Substitutions in a minibinder against a bacterial thioesterase domain-containing protein

The target was a bacterial thioesterase domain-containing protein, with this sequence: MQVDENVREAVDKLFESAVPNISDVLGITFELLSRDEVVATMPVDGRTHQPFGILHGGASVVLAETVCSVAGYLNVDYKTQAAVGLEINANHVRPVRSGIVRATARPLHKGASTQLWDIRITDERGRLVCVSRCTLAVIKKK

The starting minibinder was: SSRAERELAASIVDNLKSGLRAFEATDIRVKVRPHPDNPELLVVRVSFRAGGHTYRAEFDGKASDPLYVIYSAAAHAKKAYFKAEKEAREQ

Folding the sequences together gives this model.
């Protein structure tokens, strides 16, 4: 796992503070953590299958929102701010039966009150599986 | 029963193979035992190797919620890895 040094403290806090969560259930694991790119993988197996044995579109949305939420967190002052999900959409363009999928989040907009992220999910051959956009609200912690 | 405990341990190993992929973890081993003092709990021990080092985690899980035990094991294993890696960086 690669972690950019300018986010090291925030990443350490994230993993120190984490409770058991949906990433642990679905086997989501991070490959790259940075301010402008977050990459994670998710297995395609019985945990993430829909009833006919292909990757569930909803599981892809969980992966997309996961990389987006972490990207937002790395782009606020986590001590005083939070980045929270406001909207996500997705288009599912390729079925996957096995292996892994990889999500890459990149910013489209980083504002004071809102962020917009572009998420691409690819199979092991780099073919597009899902395209997603996710809007985060930046709020102050009490 | 010991069969239920072995099946849960195997499920945890399967989940950890993907959950620890980014660490290139090998030799993933899980033991599940009844808690000695509380029949509602299981003691779960996890070990794995990554980068020439051995990592260990242990936690108590509710016997009545095996899915929560499975993903709690992944969370505890990752925490053990990140704690040890942070300590290594700070020395």
């Amino acid at each position: 796992m690669q972690v950019d040094e300018n986010v090291r403290e925030a990443v350490d806090k994230l993993f120190e503070s984490a409770v058991p969560n949906i990433s642990d259930v679905l086997g989501i694991t991070f490959e790259l953590l940075s301010r402008d790119e977050v990459v994670a993988t998710m297995p395609v197996d019985g945990r993430t299958h829909q009833p006919f044995g292909i990757l569930h579109g909803g599981a892809s949305v969980v992966l997309a929102e996961t990389v987006c939420s972490v990207a937002g967190y790395l782009n606020v002052d986590y001590k005083t701010q939070a980045a929270v999900g406001l909207e996500i959409n997705a288009n599912h363009v390729r079925p996957v039966r096995s292996g892994i999928v990889r999500a890459t989040a990149r910013p489209l907009h980083k504002g004071a009150s809102t962020q917009l992220w572009d998420i691409r999910i690819t199979d092991e051959r780099g073919r597009l599986v899902c395209v997603s956009r996710c809007t985060l609200a930046v709020i102050k912690k009490k | 029963s010991s069969r239920a405990e072995r099946e849960l341990a195997a499920s945890i190993v399967d989940n950890l193979k993907s959950g620890l992929r980014a660490f290139e973890a090998t030799d993933i081993r899980v033991k599940v035992r009844p808690h000695p003092d509380n029949p509602e709990l299981l003691v779960v021990r996890v070990s794995f190797r990554a980068g020439g080092h051995t990592y260990r985690a242990e936690f108590d899980g509710k016997a009545s919620d095996p899915l929560y035990v499975i993903y709690s094991a992944a969370a505890h294993a990752k925490k053990a890895y990140f704690k040890a890696e942070k300590e290594a960086r700070e020395q």

All structures and binding effects described here came from computation, and none was measured.

The first design, p.Tyr71Phe/p.Ala74Phe, altered helix 2 of the starting binder, which served as the initial reference. Tyr71 had rested against the target's Pro20, Asp24 and Val25, and Ala74 against Asp24. Predicted binding was weaker, and the pair was dropped. The complex could not be modelled reliably, so the missing hydroxyl, the added bulk beside Asp24, or both could have been responsible.

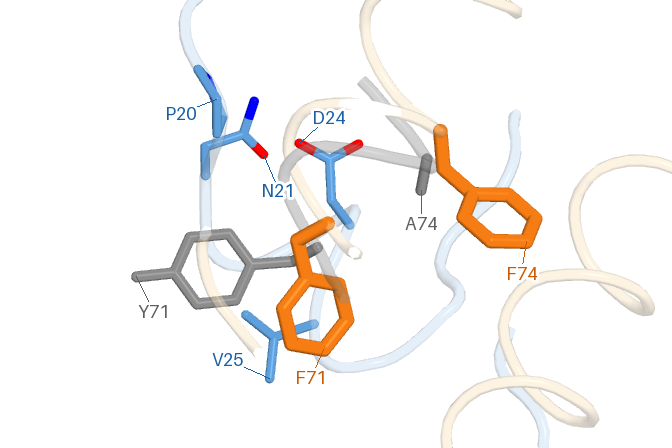
The p.Tyr71Phe/p.Ala74Phe variant is overlaid on the earlier pose, with old side chains gray, new ones orange, and target Pro20, Asn21, Asp24 and Val25 blue. Here and below, any dashes link polar atoms that lie close in one sampled model; some don't hold up in repeat predictions, and the text doesn't count them.

In p.Lys79Arg, the substitution fell on a helix 2 lysine that hydrogen-bonded to the backbone of target Ala18. Predicted binding was essentially unchanged, and the reference stayed. No dependable pose emerged, although arginine's similar charge and ability to donate hydrogen bonds might explain the tolerance.

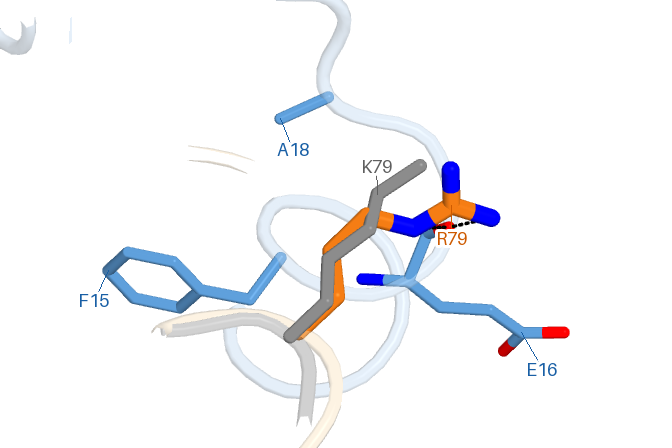
Binder p.Lys79Arg is shown with target Phe15, Glu16 and Ala18.

The design p.Tyr68Arg/p.Ala75Ser replaced helix 2 residues that both leaned on target Pro20. It gave a predicted gain and became the reference. Ser75 still touched Pro20, while Arg68 found no consistent partner. Elsewhere, binder Lys79 settled against target Ala18, and binder Tyr71 lost contact with Pro20. The helix may have seated better along this target loop, but neither substitution could be credited separately.

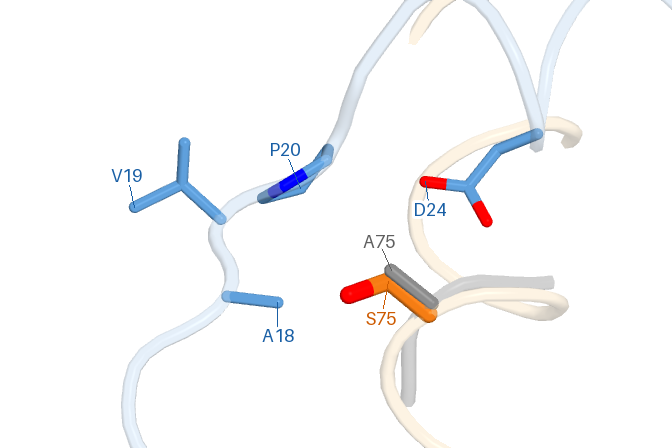
Binder p.Ala75Ser appears beside target Ala18, Val19, Pro20 and Asp24.

Next came p.Ala74Tyr/p.Phe82Arg, also in helix 2, where Ala74 touched target Asp24 and Phe82 lay against target Met1 and Phe15. The predicted loss was large, and neither substitution was kept. There was no trustworthy pose to inspect. Crowding at position 74 and a charge placed against a hydrophobic patch were both plausible causes.

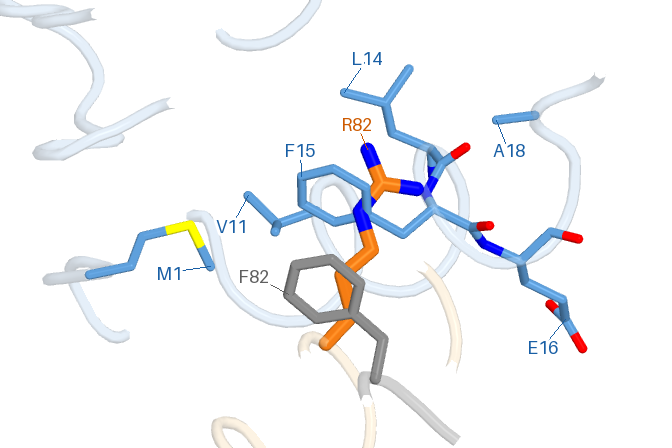
Binder p.Phe82Arg is overlaid on the earlier pose near target Met1, Val11, Leu14 and Phe15.

Over in helix 1, p.Gly19Asn added a side chain where glycine had only grazed target Thr29. Predicted binding was much stronger, making this the new reference. Asn19 hydrogen-bonded to the backbone of target Asp24, nestled against Asp24 and Gly27, and used its own backbone to bond with Thr29. A short amide probably suited the site because it could fill a small gap while pairing with exposed main-chain atoms.

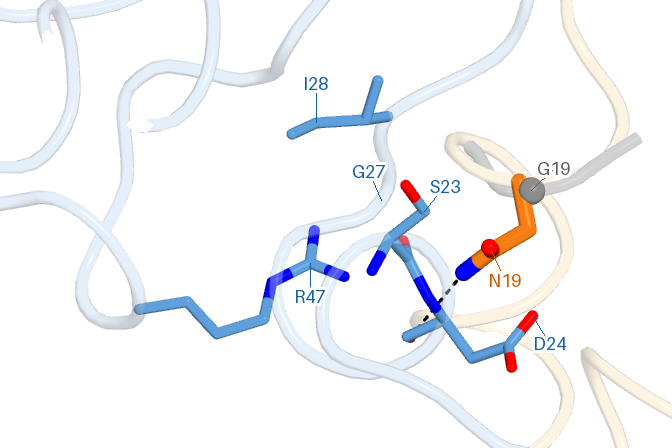
Binder p.Gly19Asn is shown among target Ser23, Asp24, Gly27, Ile28 and Arg47.

With p.Asn19Tyr, an aromatic ring replaced the asparagine that had engaged target Asp24, Gly27 and Thr29. A large predicted loss followed, so Asn19 stayed. The variant could not be placed with confidence, but tyrosine was probably too large for the gap and unable to reproduce the amide's hydrogen-bond geometry.

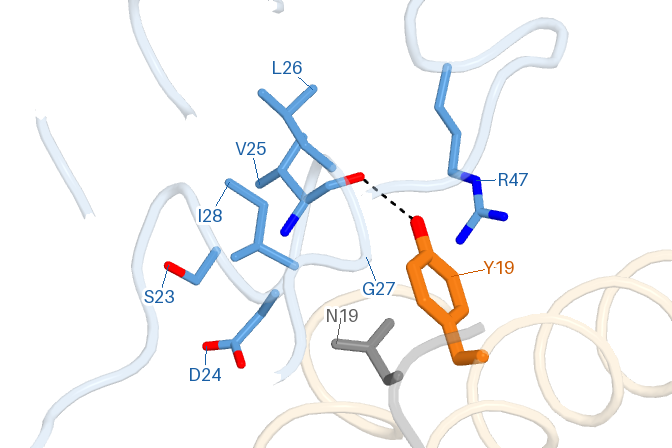
Binder p.Asn19Tyr appears with target Ser23 through Ile28 and Arg47.

The substitution p.Ala74Val modestly enlarged the helix 2 residue lying against target Asp24. Predicted binding was much weaker, and alanine was retained. Val74 still touched Asp24, but binder Asn15 and Asn19 lost their hydrogen bonds to its backbone. The branched side chain may have nudged Asp24 out of register with helix 1. This also made bulk at position 74 a stronger suspect in the earlier paired designs.

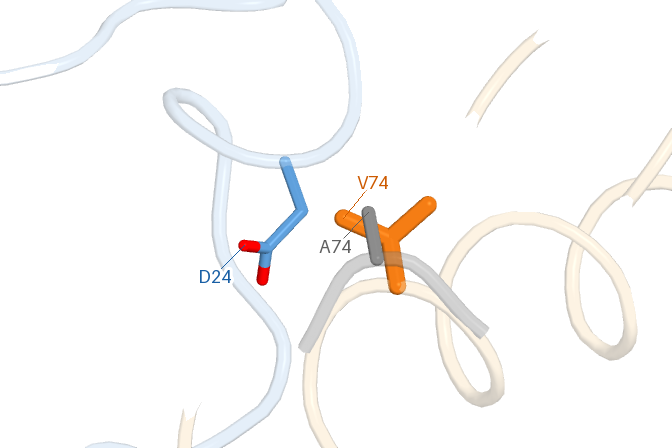
Binder p.Ala74Val is shown next to target Asp24.

In p.Ala22Leu, the original helix 1 alanine touched target Thr29 and Glu31 and shared a main-chain hydrogen bond with target Met1. The result was a predicted loss, and the reference stood. Leu22 kept the packing but lost the bond to Met1. Binder Phe23 also left Met1, and binder Ser18 left target Pro43. New hydrogen bonds, from binder Arg21 to target Thr41 and from binder Lys79 to the target Glu16 backbone, apparently did not compensate. Leucine likely held the chains too far apart here.

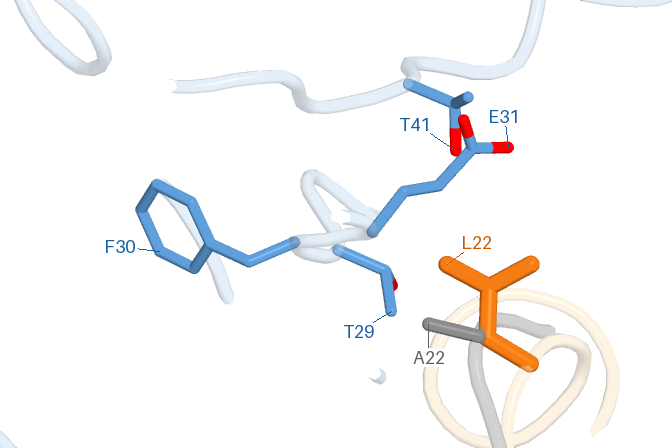
Binder p.Ala22Leu appears with target Thr29, Phe30, Glu31 and Thr41.

The design p.Ala22Gly removed the methyl group from that same alanine, the neighbor of target Met1, Thr29 and Glu31. It produced a large predicted gain and was carried forward as the reference. Gly22 preserved the main-chain bond to Met1 and traded side-chain packing for a hydrogen bond from its backbone to Thr29. On helix 2, Arg68 reached target Pro20, while Ser75 moved from Pro20 to target Ala18, taking over the bond to its backbone from binder Lys79. Together with the leucine result, this suggested that a close backbone approach mattered more here than side-chain packing.

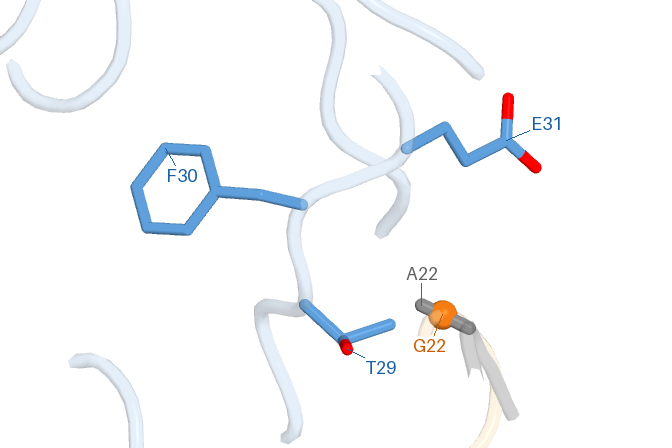
Binder p.Ala22Gly appears with target Thr29, Phe30 and Glu31.

On that background, p.Asn19Gly removed the helix 1 side chain that touched target Asp24 and bonded to its backbone. Predicted binding was weaker, and Asn19 was kept. Gly19 retained only the main-chain bond to target Thr29. Helix 2 also reverted, with Arg68 leaving target Pro20 and Ser75 returning there from target Ala18. The asparagine therefore seemed useful even with Gly22 present, perhaps because they set the binder's position together.

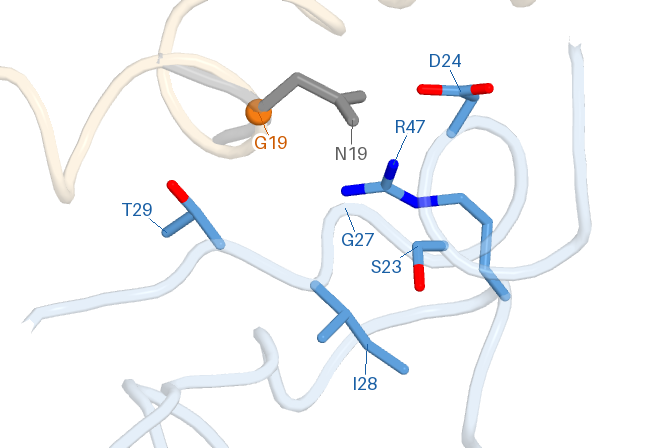
Binder p.Asn19Gly is shown near target Asp24, Gly27, Thr29 and Arg47.

Near the end of helix 2, p.Arg89Tyr replaced an arginine that formed a salt bridge with target Asp12 while lying against the similarly charged target Arg8. This brought a large predicted loss and was discarded. Tyr89 touched target Glu5 and Arg8 and hydrogen-bonded to Glu5, but the salt bridge was gone, and binder Ser75 and His76 lost hold of target Ala18. Pairing with Asp12 was apparently worth more than any relief from repulsion by Arg8.

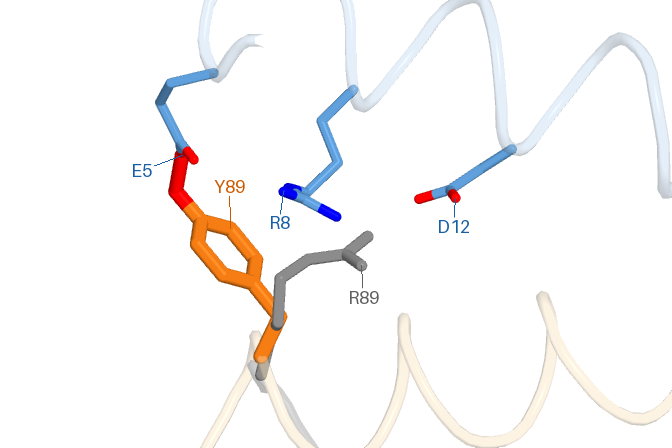
Binder p.Arg89Tyr is shown with target Glu5, Arg8 and Asp12.

The design p.Ser18Thr/p.Ala74His involved both helices. Ser18 had touched target Pro43 and hydrogen-bonded to target Arg47, while Ala74 sat against target Asp24. Predicted binding was much weaker, leaving the reference in place. Thr18 kept Pro43 but lost the Arg47 bond. His74 gained a hydrogen bond to Asp24, yet binder Asn15 and Asn19 lost theirs to its backbone. That echoed Val74 and suggested crowding again, although threonine may have contributed.

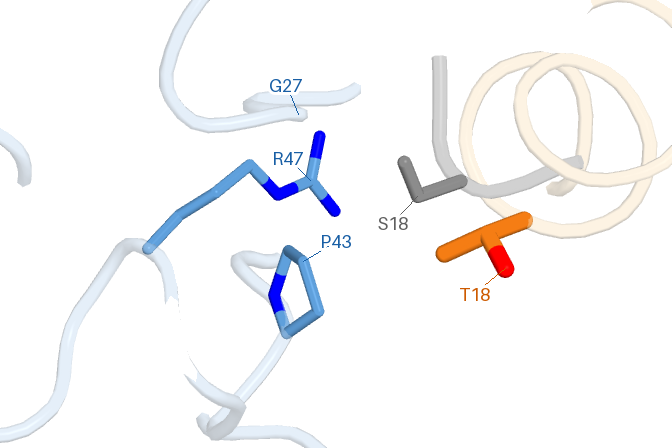
Binder p.Ser18Thr appears beside target Gly27, Pro43 and Arg47.

In p.Arg21Ser/p.Lys78Tyr, helix 1 Arg21 had rested on target Ile100, and helix 2 Lys78 had touched target Phe15 and formed a salt bridge with target Asp24. The predicted loss was large, and the pair was set aside. No reliable pose was available to explain it. Tyrosine could not supply lysine's charge, and serine probably could not reach Ile100, but their effects were not separable.

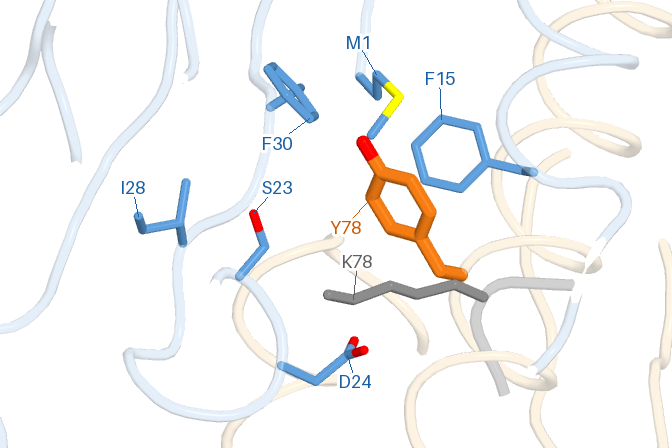
Binder p.Lys78Tyr is overlaid on the earlier pose near target Phe15, Ser23, Asp24 and Ile28.

Within helix 1, p.Ser18Gln/p.Phe23Val changed the serine contacting target Pro43 and Arg47 and the phenylalanine lying on target Met1. Predicted binding became much weaker, so both original residues stayed. The geometry of the complex was uncertain. Glutamine may have been too long for the serine's site, or valine too short to cover Met1.

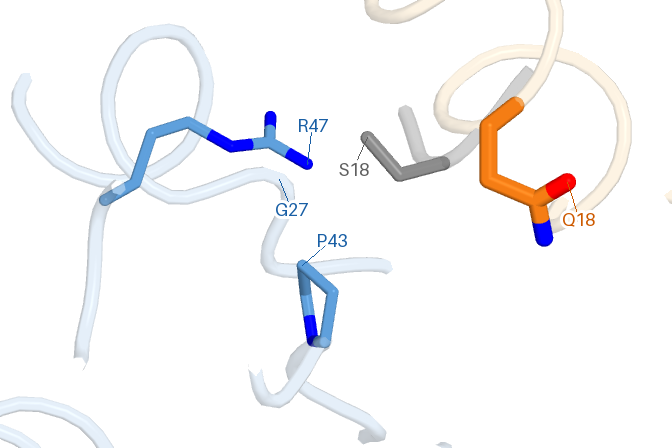
Binder p.Ser18Gln is overlaid on the earlier pose with target Gly27, Pro43 and Arg47.

The substitution p.Asn19Tyr then recurred, this time with Gly22 in the binder. Asn19 was still hydrogen-bonded to target Asp24 and Thr29. Again there was a large predicted loss, and the reference held. With no convincing pose, the simplest inference was that trimming position 22 had made no room for a ring at position 19.

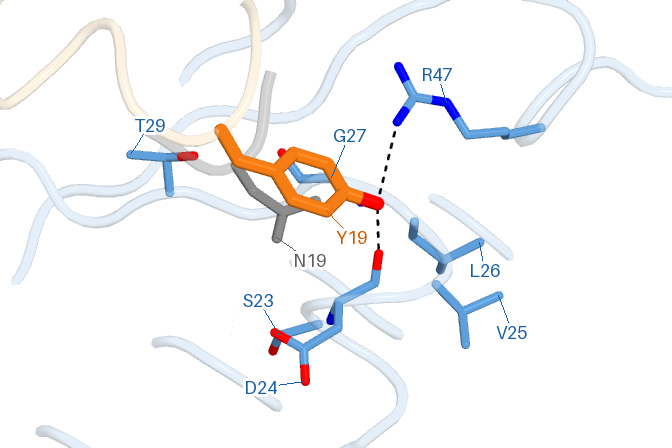
Binder p.Asn19Tyr appears with target Ser23 through Gly27, Thr29 and Arg47.

In p.Arg68Leu, a hydrophobic residue replaced the helix 2 arginine resting on target Pro20. Predicted binding stayed about level, and Arg68 remained in the reference. Leu68 only brushed Pro20, which suggested that neither the positive charge nor close packing mattered much at this position.

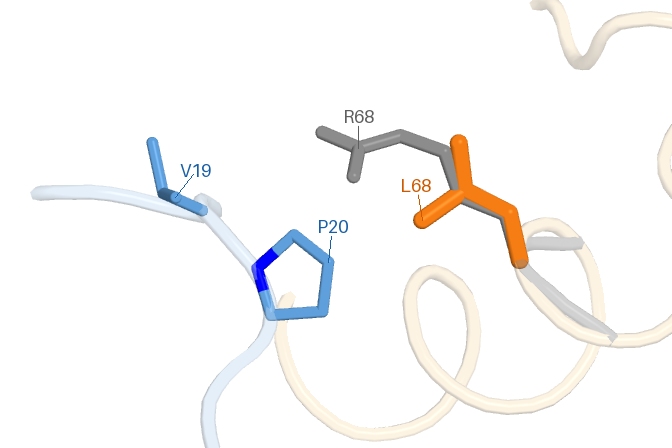
Binder p.Arg68Leu is shown beside target Val19 and Pro20.

The design p.Lys79Ile exchanged the helix 2 lysine that now lay along target Glu16 and Ala18. It gave a predicted loss and was not kept. Ile79 touched target Ser17 and Ala18, while binder His76 lost contact with Ala18. Since arginine had been tolerated earlier, a long, flexible, positive side chain probably suited the neighborhood of acidic Glu16 better than a short, branched one.

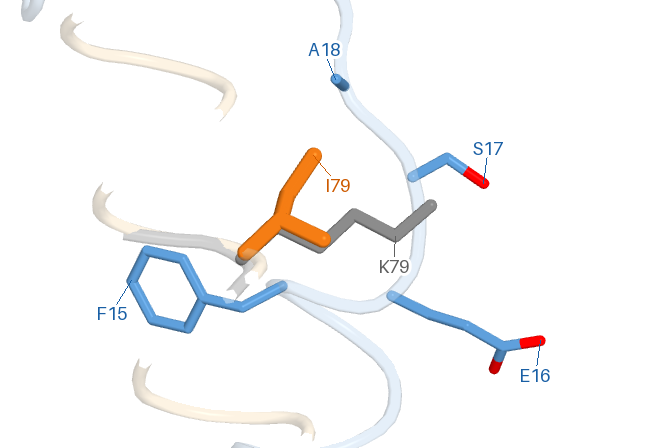
Binder p.Lys79Ile appears with target Phe15, Glu16, Ser17 and Ala18.

With p.Tyr71Glu, a carboxylate replaced the helix 2 ring covering target Asp24 and Val25. Predicted binding was much weaker, and tyrosine stayed. Glu71 kept only the Val25 contact. Binder Asn15 and Ser75 lost their bonds to the backbones of target Asp24 and Ala18, respectively, and binder Arg68 left target Pro20. Reduced packing and repulsion from Asp24 were likely contributors.

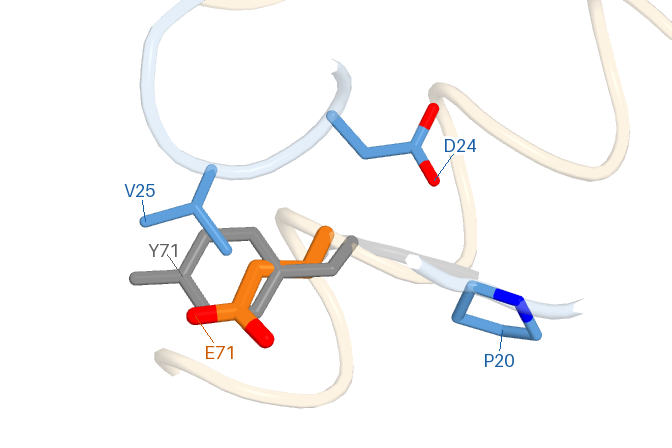
Binder p.Tyr71Glu is shown with target Pro20, Asp24 and Val25.

The best design overall was p.Gly19Asn/p.Ala22Gly/p.Tyr68Arg/p.Ala75Ser, with a confidently modelled interface and much stronger predicted binding than the start. Its sequence was: SSRAERELAASIVDNLKSNLRGFEATDIRVKVRPHPDNPELLVVRVSFRAGGHTYRAEFDGKASDPLRVIYSAASHAKKAYFKAEKEAREQ

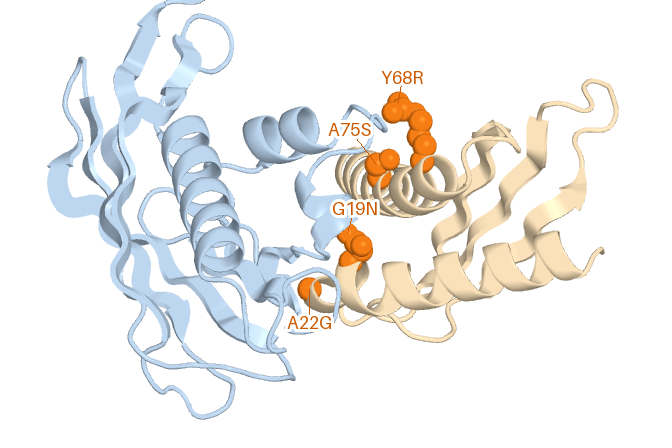
The whole final complex is shown with the target pale blue, the binder pale orange, and side chains that differ from the start as orange spheres.

Taken together, the predictions favored a binder that fitted closely around the target's Asp24 to Thr29 stretch. On helix 1, the clearest preferences were a short amide at position 19, bonding to the Asp24 backbone, and glycine at position 22, allowing main-chain bonds to target Met1 and Thr29. Binder Asn15 and Ser18 supplied compact polar partners for target Arg47, while binder Arg21 and Phe23 covered target Ile100 and Met1, though none of these was tested alone.

On helix 2, the predictions favored a small alanine at 74 and tyrosine at 71 against target Asp24, a long positive side chain at 79, and arginine at 89 for target Asp12. The best model also retained binder Lys78 paired with Asp24, Ser75 bonded to target Ala18, and Phe82 on the hydrophobic patch of target Met1, Val11 and Phe15, although those positions were changed only in pairs. Position 68 looked more forgiving. The predictions argued against bulky rings at binder position 19, larger side chains at 22 or 74, an acid at 71, and giving up the salt bridge at 89. A new hydrogen bond did not bring a predicted gain when the existing bonds to the target's backbone were lost without replacement.